# Reading mutations in a minibinder against an HI0074 family subunit

The starting design is a 64-residue minibinder whose two helices, joined by a loop, lie across a largely helical face of the target. That target is the HI0074 family nucleotidyltransferase substrate-binding subunit from uncultured Acidaminococcus sp., or possibly one domain of it.

Target sequence: MKDLDNNRLEPLKTAFHQSLTCMQAALSMPLDEDGIVCDALFHRFRLTFDLSEKLLKAILDYEGIEAASPRSAIREAWKLHLITDAEKWLDMQQKRNLTAHTYNESTAREIYRLVKEEYYSLLEELDQRME

Starting design: QEELRELFRRYQEAFARLLAYLKSGEVSGEELIEMFRELMEVDNEFFSALKERQDERRRREAEQ

Co-folded model of the target and the binder:
């Protein structure tokens, strides 16, 4: 059992870390007039977040903890001290979903600011705990 | 540039395949690594082109 769980945990940690690094690199690029840089960042943000969900679920499975929904997975991860701010993680999930839909320029700017100023550090904290 | 949009489309397709694989419920470490590597190849090509566009814009503005 532990060998099977460990077999997927390390690849997930690695992919999550690499995706987070790519996300940070996109945050370092100036925004452009046609919105391609912002779209590219949002794509990397969605991938990094989705990998974090799978990583957390894999850790919960390893611990024998069932979580039937994304919301319950965040709550259980918080109980295990894998994350420190469950409310911000839930907000991040909501914003991740907004980036997958059509949005106006002002919505894009607000989500970009949140990714840069708040969400990146939430994901980085998890990445550091995986070391 | 239309090249950038085409590269981004290819990245989106690779992302969709990886996400579908993750949703399958069981993740093999070898399969994840291979799919992620393939995604990163497309992503690197896209971001190289994006960086080049940004650098060209900076050069034009500096000549002003």
């Amino acid at each position: 059992m532990k060998d099977l769980d460990n077999n997927r945990l390390e690849p997930l940690k690695t992919a999550f870390h690499q995706s987070l690094t790519c996300m940070q690199a996109a945050l370092s690029m100036p925004l452009d007039e046609d919105g391609i840089v912002c779209d590219a960042l949002f794509h990397r943000f969605r991938l990094t977040f989705d990998l974090s969900e799978k990583l957390l679920k894999a850790i919960l499975d390893y611990e024998g903890i069932e979580a039937a929904s994304p919301r319950s997975a965040i709550r259980e991860a918080w109980k295990l001290h894998l994350i420190t701010d469950a409310e911000k993680w839930l907000d991040m999930q909501q914003k991740r979903n907004l980036t997958a839909h059509t949005y106006n320029e002002s919505t894009a700017r607000e989500i970009y600011r949140l990714v840069k100023e708040e969400y990146y550090s939430l994901l980085e904290e998890l990445d550091q705990r995986m070391e | 540039q239309e090249e950038l949009r085409e590269l981004f489309r290819r990245y989106q397709e690779a992302f969709a395949r990886l996400l579908a694989y993750l949703k399958s419920g069981e993740v093999s470490g070898e399969e994840l690594i291979e799919m992620f590597r393939e995604l990163m190849e497309v992503d690197n090509e896209f971001f190289s082109a994006l960086k080049e566009r940004q650098d060209e814009r900076r050069r034009r503005e500096a000549e002003q």

The binder's first helix runs along target Ile36, His43, Leu47 and Lys54. Its second covers target Pro11, Ala15 and Met29 and forms salt bridges with target Arg44, Asp32 and Asp34.

All structures here are predicted, and every effect on binding is computed from them rather than measured. Mutations are always in the binder, and each variant is compared with the parent sequence, the best design up to that point.

## p.Leu19Gln + p.Leu22Thr

Q: What happens when two first-helix leucines become polar?

A: The calculation disfavors the pair, and the parent sequence stays. Gln19 hydrogen-bonds to target Asp50, and Thr22 makes a backbone hydrogen bond to target Lys54. These bonds may not repay the loss of leucine packing against the same residues.

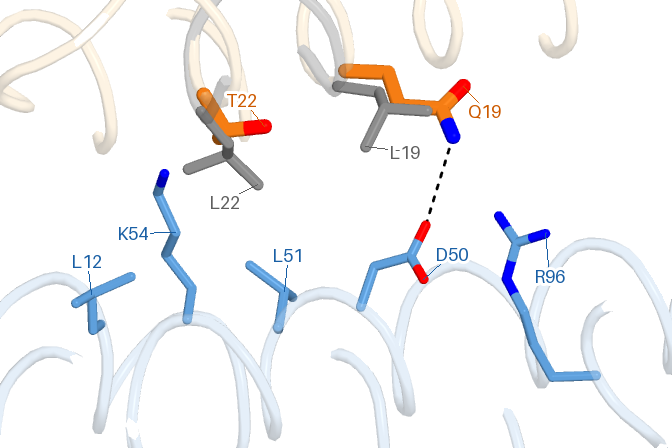
Close-up of p.Leu19Gln + p.Leu22Thr near target Asp50, Leu51 and Lys54, with old side chains gray, new ones orange and target residues blue. The close-ups each come from a single predicted structure, whose polar contacts are dashed; the discussion ignores those that don't recur across predictions.

## p.Phe47Asp + p.Arg53Met

Q: How do these two second-helix charge changes fare?

A: They are disfavored and dropped. Asp47 forms a salt bridge with target Arg44 and still touches target Met29, but loses the ring's contact with target Ala26. Met53 rests against target Asp32, giving up arginine's salt bridges to it and target Asp34. Either loss could contribute.

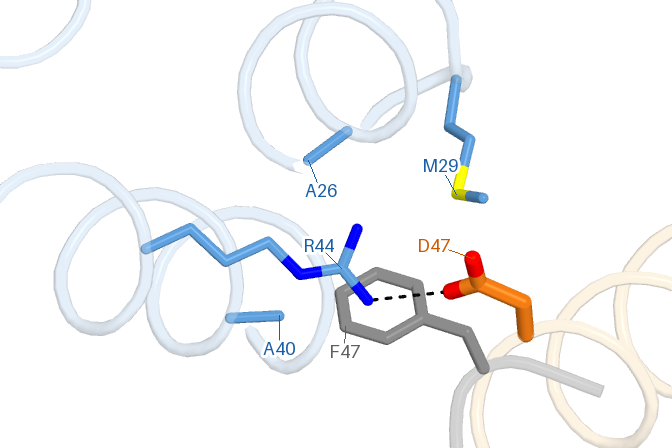
Position 47 in p.Phe47Asp, with target Ala26, Met29 and Arg44.

## p.Phe8Tyr + p.Phe47Tyr

Q: What does a hydroxyl on each ring do?

A: The calculation is indifferent, so neither is kept. Tyr8 hydrogen-bonds to target His43 but leaves target Asp39 and Ala40. Tyr47 retains phenylalanine's contacts with target Ala26, Met29 and Arg44, suggesting that either ring fits there.

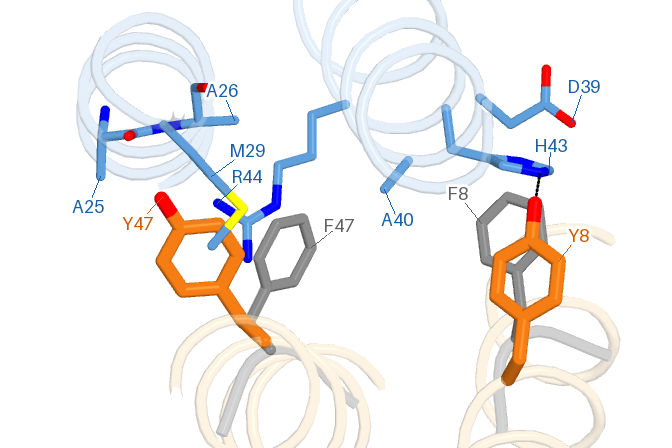
The p.Phe8Tyr + p.Phe47Tyr sites, with target Ala26, Met29, His43 and Arg44.

## p.Leu22Tyr + p.Phe46Met

Q: What if the first helix gains a ring and the second loses one?

A: This variant is strongly disfavored and discarded. Tyr22 reaches beyond target Lys54 to Arg8 and Leu12. Met46 loses the hold on target Ile36 and Ala40, and binder Leu50 leaves target Val37. The pair alone cannot show which mutation is costly.

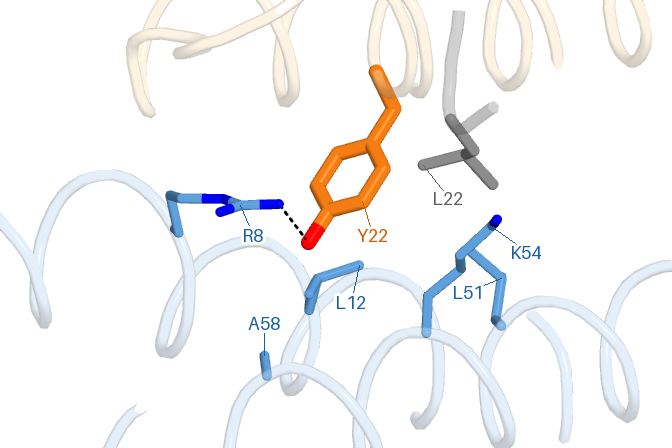
The p.Leu22Tyr substitution beside target Arg8, Leu12 and Lys54.

## p.Leu19Gly + p.Met40Phe

Q: What follows from removing one side chain and enlarging another?

A: No preference emerges, and the parent sequence stands. Gly19 gives up contact with target Asp50, while Phe40 settles against target Cys22, which methionine only grazed. Loss and gain may cancel, or both may be small.

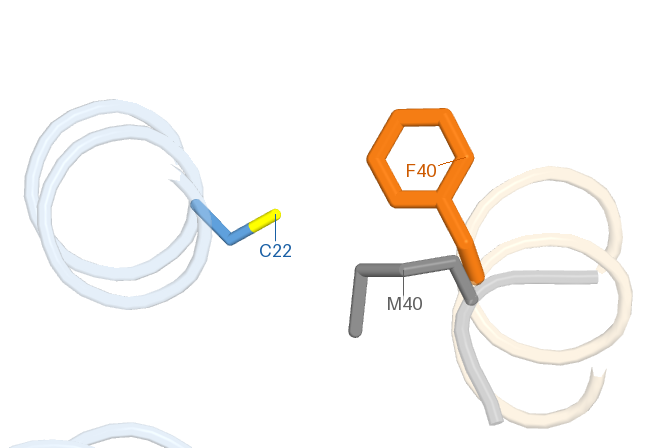
Position 40 in p.Met40Phe, next to target Cys22.

## p.Val27Leu

Q: How is a longer side chain in the loop received?

A: It is neither favored nor disfavored, and valine stays. Leucine lies against target Arg8 just as valine does, so the extra carbon finds no new partner.

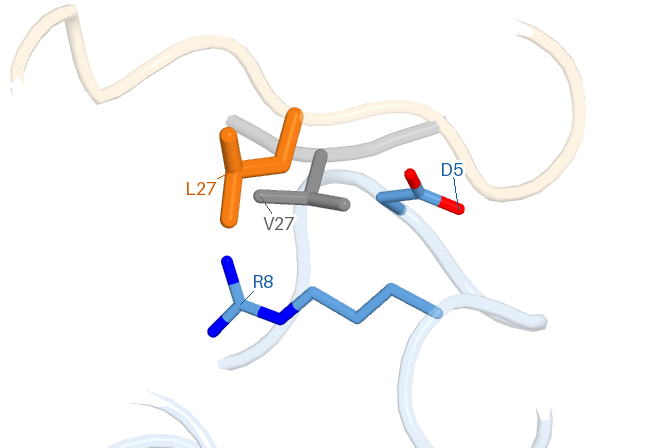
The p.Val27Leu substitution with target Asp5 and Arg8.

## p.Ile33Pro

Q: What does proline do early in the second helix?

A: The calculation favors it, and it joins the parent sequence. Both side chains touch target Pro11, so contacts do not explain the gain. Proline often suits a helix's first turn and may steady the backbone here.

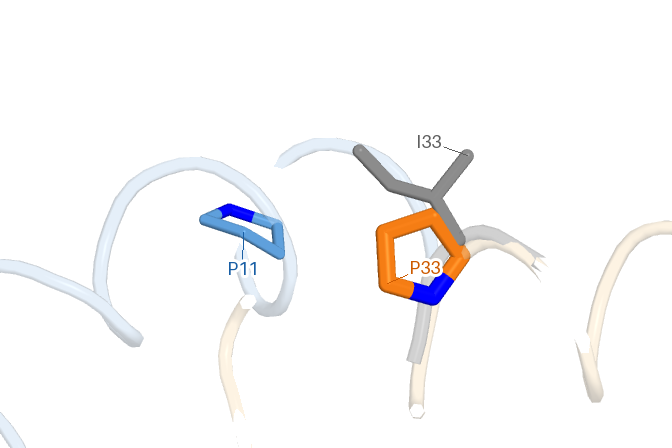
Position 33 in p.Ile33Pro, facing target Pro11.

## p.Phe8Arg + p.Leu18Val

Q: How does a new positive charge fare alongside a shorter hydrophobic residue?

A: The pair is favored, and both mutations carry forward. Phe8 lay against target Asp39, Ala40 and His43, whereas Arg8 forms a salt bridge with Asp39 and leans on target Ile36. Val18 largely withdraws from target Leu47, which binder Phe36 now reaches. Binder Tyr11 gains a hydrogen bond to the backbone of target Ala40, while binder Phe46 loses its contacts. Charge pairing is a plausible benefit, but neither mutation is isolated.

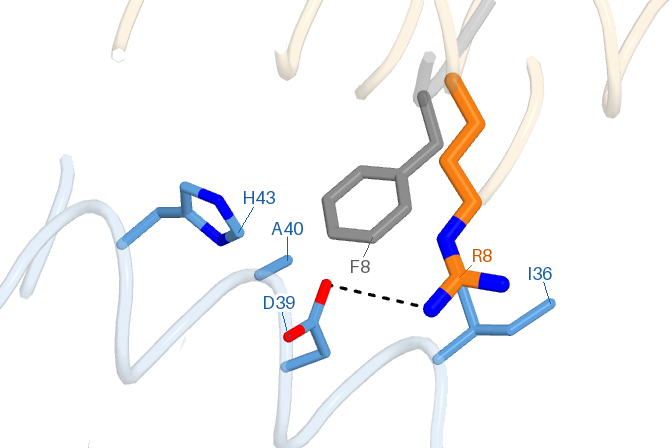
The p.Phe8Arg substitution among target Ile36, Asp39, Ala40 and His43.

## p.Gly29Ser + p.Leu50His

Q: What comes of polar residues in the loop and second helix?

A: They are heavily disfavored, and neither is retained. Ser29, like glycine, only brushes the target. His50 keeps target Ile36 but trades target Met29 and Val37 for Asp32, whose salt bridge to binder Arg53 disappears. Histidine probably suits this nonpolar patch poorly, though serine could also strain the loop.

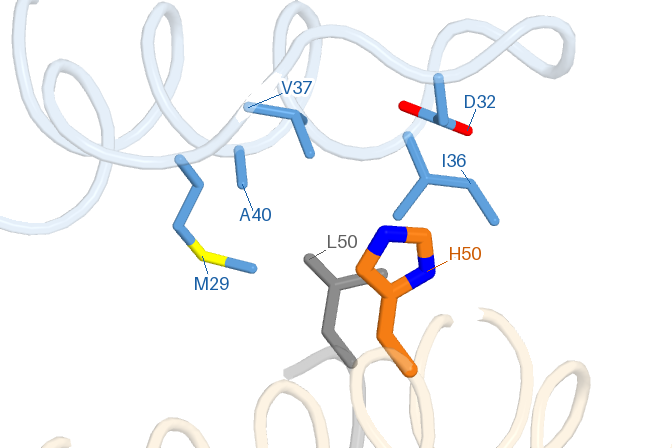
Position 50 in p.Leu50His, with target Met29, Asp32, Ile36 and Val37.

## p.Leu22Tyr

Q: How does this tyrosine fare by itself?

A: The calculation strongly disfavors it, so leucine remains. Leu22 nestles against target Asp50, Leu51 and Lys54, with a backbone hydrogen bond to Lys54. With tyrosine, the binder cannot be placed reliably. The ring may be too bulky, which could also account for the earlier result with p.Phe46Met.

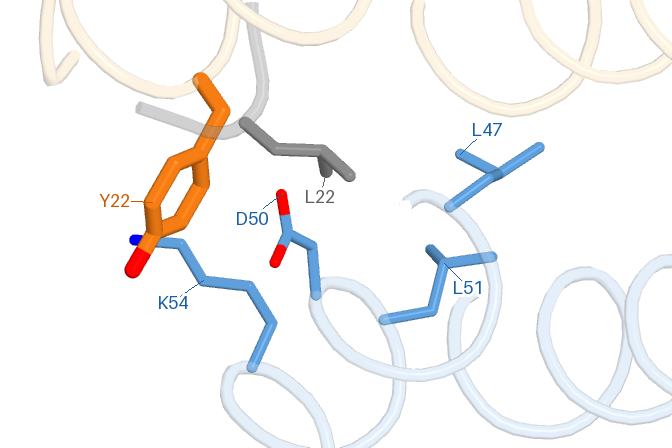
The p.Leu22Tyr variant laid onto the parent's pose, with target Asp50, Leu51 and Lys54.

## p.Tyr11Phe + p.Arg53Met

Q: What happens when a hydroxyl and a positive charge are removed?

A: The outcome is essentially unchanged, as is the parent sequence. Phe11 contacts target Ala40 and His43 without tyrosine's hydrogen bond, and Met53 loses the salt bridges to target Asp32 and Asp34. These polar links seem dispensable here, which points tentatively to Asp47 as the liability in the earlier p.Arg53Met pairing.

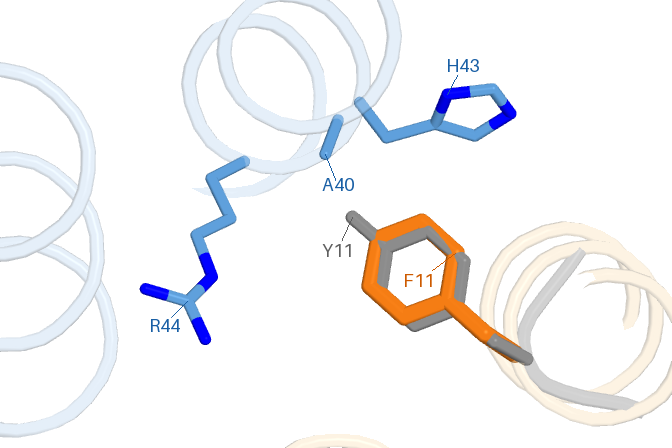
The p.Tyr11Phe substitution beside target Ala40, His43 and Arg44.

## p.Phe15His + p.Gln54Asn

Q: What is the effect of a more polar ring and a shorter amide?

A: This combination is favored and becomes the parent sequence. His15 keeps phenylalanine's contacts with target His43, Arg44 and Leu47. Asn54 hydrogen-bonds to target Asp32, replacing glutamine's links to target Met29 and the Pro30 backbone. Binder Phe47 shifts from target Ala25 to Ala40. Histidine may suit its partly polar surroundings, but the credit cannot be divided.

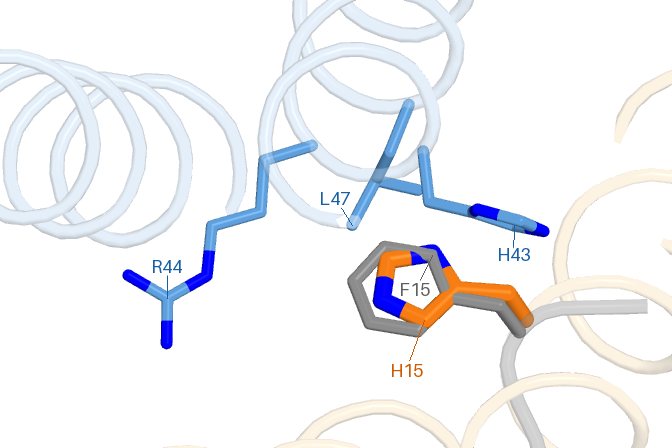
Position 15 in p.Phe15His, with target His43, Arg44 and Leu47.

## p.Val27Leu + p.Phe47Val

Q: What if one nonpolar side chain grows while another shrinks?

A: The calculation disfavors this by a wide margin, and both are dropped. Val47 keeps only target Met29, abandoning Ala26, Ala40 and Arg44, so it probably underfills the site. Leu27 touches target Arg8 instead of Leu12 and Lys54. Although harmless earlier, it now displaces different contacts and may share the blame.

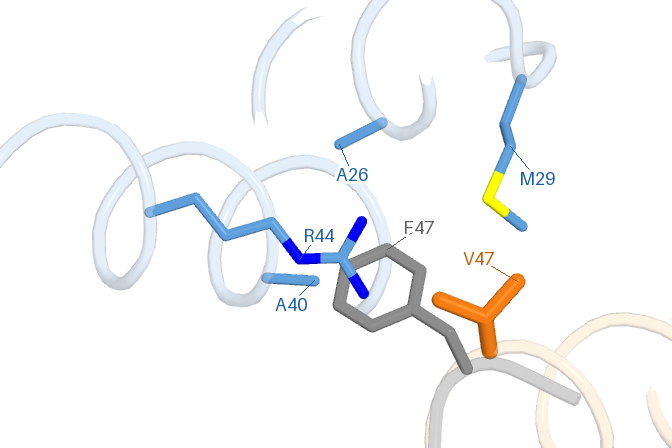
The p.Phe47Val substitution with target Ala26, Met29, Ala40 and Arg44.

## p.Gln12Lys

Q: How does lysine fare in the first helix?

A: The calculation is neutral, so glutamine stays. Lys12 forms a salt bridge with target Asp39 and rests on target His43, both barely reached before. Binder Gly25 loses its backbone hydrogen bond to target Lys54. With binder Arg8 already paired to Asp39, another charge may add little.

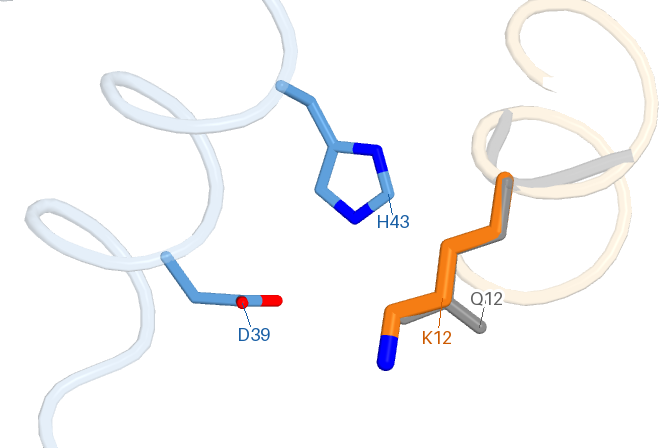
Position 12 in p.Gln12Lys, facing target Asp39 and His43.

## p.Gln12Lys + p.Glu61Arg

Q: And with a charge reversal near the binder's C-terminus added?

A: Again there is no clear preference, and nothing is adopted. Lys12 makes the same contacts. Glu61 had no lasting partner and Arg61 only skims target Glu33, probably too peripheral to matter.

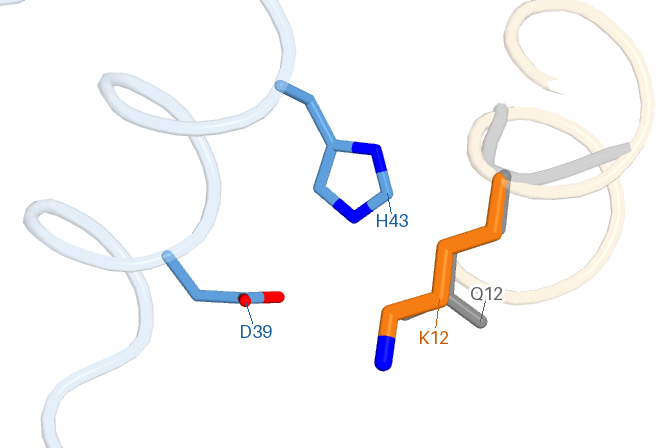
The p.Gln12Lys site in the paired variant, with target Asp39 and His43.

## p.Val27Leu + p.Leu39His

Q: How does the loop leucine combine with a second-helix histidine?

A: The pair is sharply disfavored and set aside. His39 still meets target Leu47, but brings a polar ring to a nonpolar partner. Leu27 loses target Leu12 and scarcely reaches target Lys54, while binder His15 leaves target Arg44. Either mutation could be responsible.

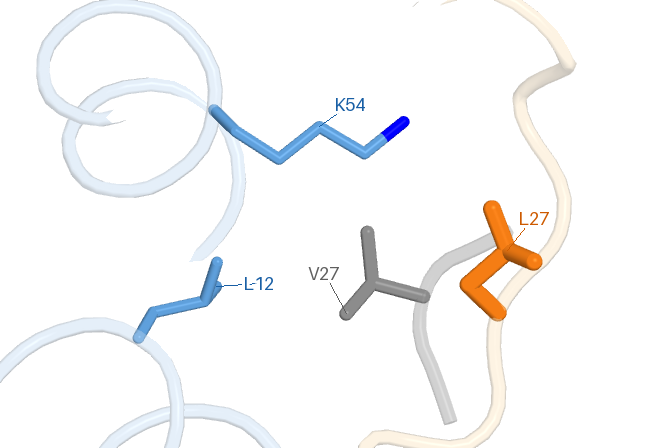
Position 27 in p.Val27Leu, with target Leu12 and Lys54.

## p.Leu32Phe

Q: What does a ring do at the start of the second helix?

A: It comes out level with the parent sequence, which is retained. Phe32 keeps target Pro11 and exchanges target Leu12 for Ala15 and Leu51. Binder Tyr11 loses target Ala40, so contacts seem to be redistributed without net benefit.

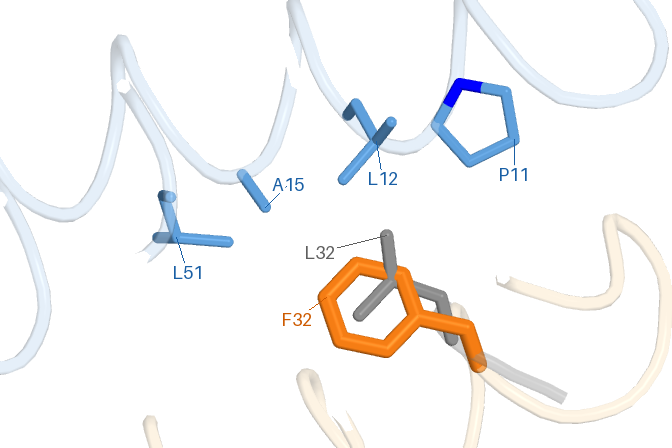
The p.Leu32Phe substitution among target Pro11, Leu12, Ala15 and Leu51.

## p.Gln12Tyr + p.Leu50Tyr

Q: How does a tyrosine on each helix fare?

A: The calculation disfavors the variant, leaving the parent sequence in place. Tyr12 hydrogen-bonds to target Asp39 and lies against target His43. Tyr50 preserves leucine's contacts and hydrogen-bonds to target Asp32. However, binder Arg53 and Asn54 both lose Asp32, and binder Phe47 leaves target Ala26. The larger residue at 50 may crowd its neighbors, though Tyr12 is not cleared.

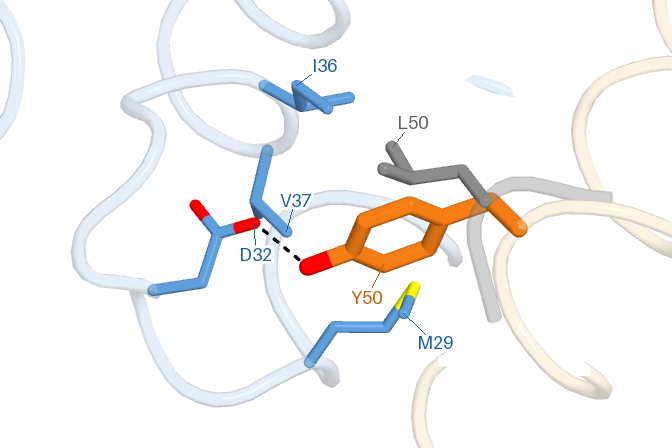
Position 50 in p.Leu50Tyr, with target Met29, Asp32, Ile36 and Val37.

## The resulting design

The best design carries p.Phe8Arg + p.Phe15His + p.Leu18Val + p.Ile33Pro + p.Gln54Asn. The calculation strongly favors it over the start, and its interface is predicted with confidence.

Final sequence: QEELRELRRRYQEAHARVLAYLKSGEVSGEELPEMFRELMEVDNEFFSALKERNDERRRREAEQ

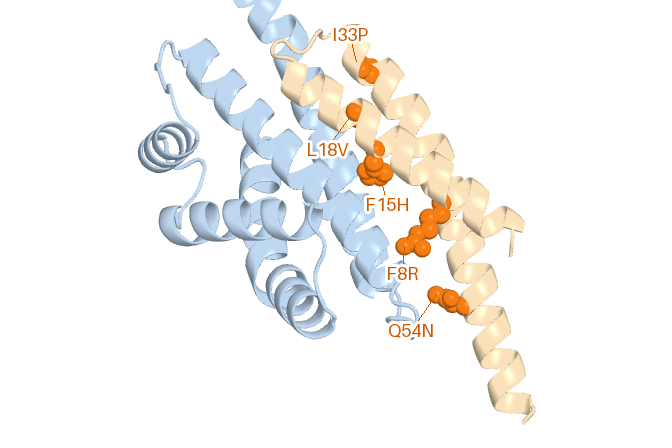
The whole final complex, with the target pale blue, the binder pale orange and side chains that differ from the start as orange spheres.

## What this target wants from a binder

The predictions favor a nonpolar core with well-fitted side chains. Binder Leu22 fits beside target Leu51 and Lys54, and binder Phe36 and Leu39 cover target Leu47. Position 47 appears to need an aromatic ring over target Ala26, Met29 and Arg44, while leucine at 50 suits target Met29, Ile36 and Val37. Around the loop, the calculation favors proline at 33 and gives no reason to replace Val27.

Among polar contacts, the favored design pairs binder Arg8 with target Asp39, Asp43 with target Arg44, and Asn54 with target Asp32, and sets binder His15 beside target His43. Arg8, His15 and Asn54 all arrive in paired mutations, so their individual worth is uncertain.

The predictions argue most directly against tyrosine at 22. Paired variants also caution against small residues at 47, polar rings at 39 or 50, and leucine at 27 in the later designs. An extra hydrogen bond or salt bridge does not by itself improve predicted binding, especially when it displaces existing packing.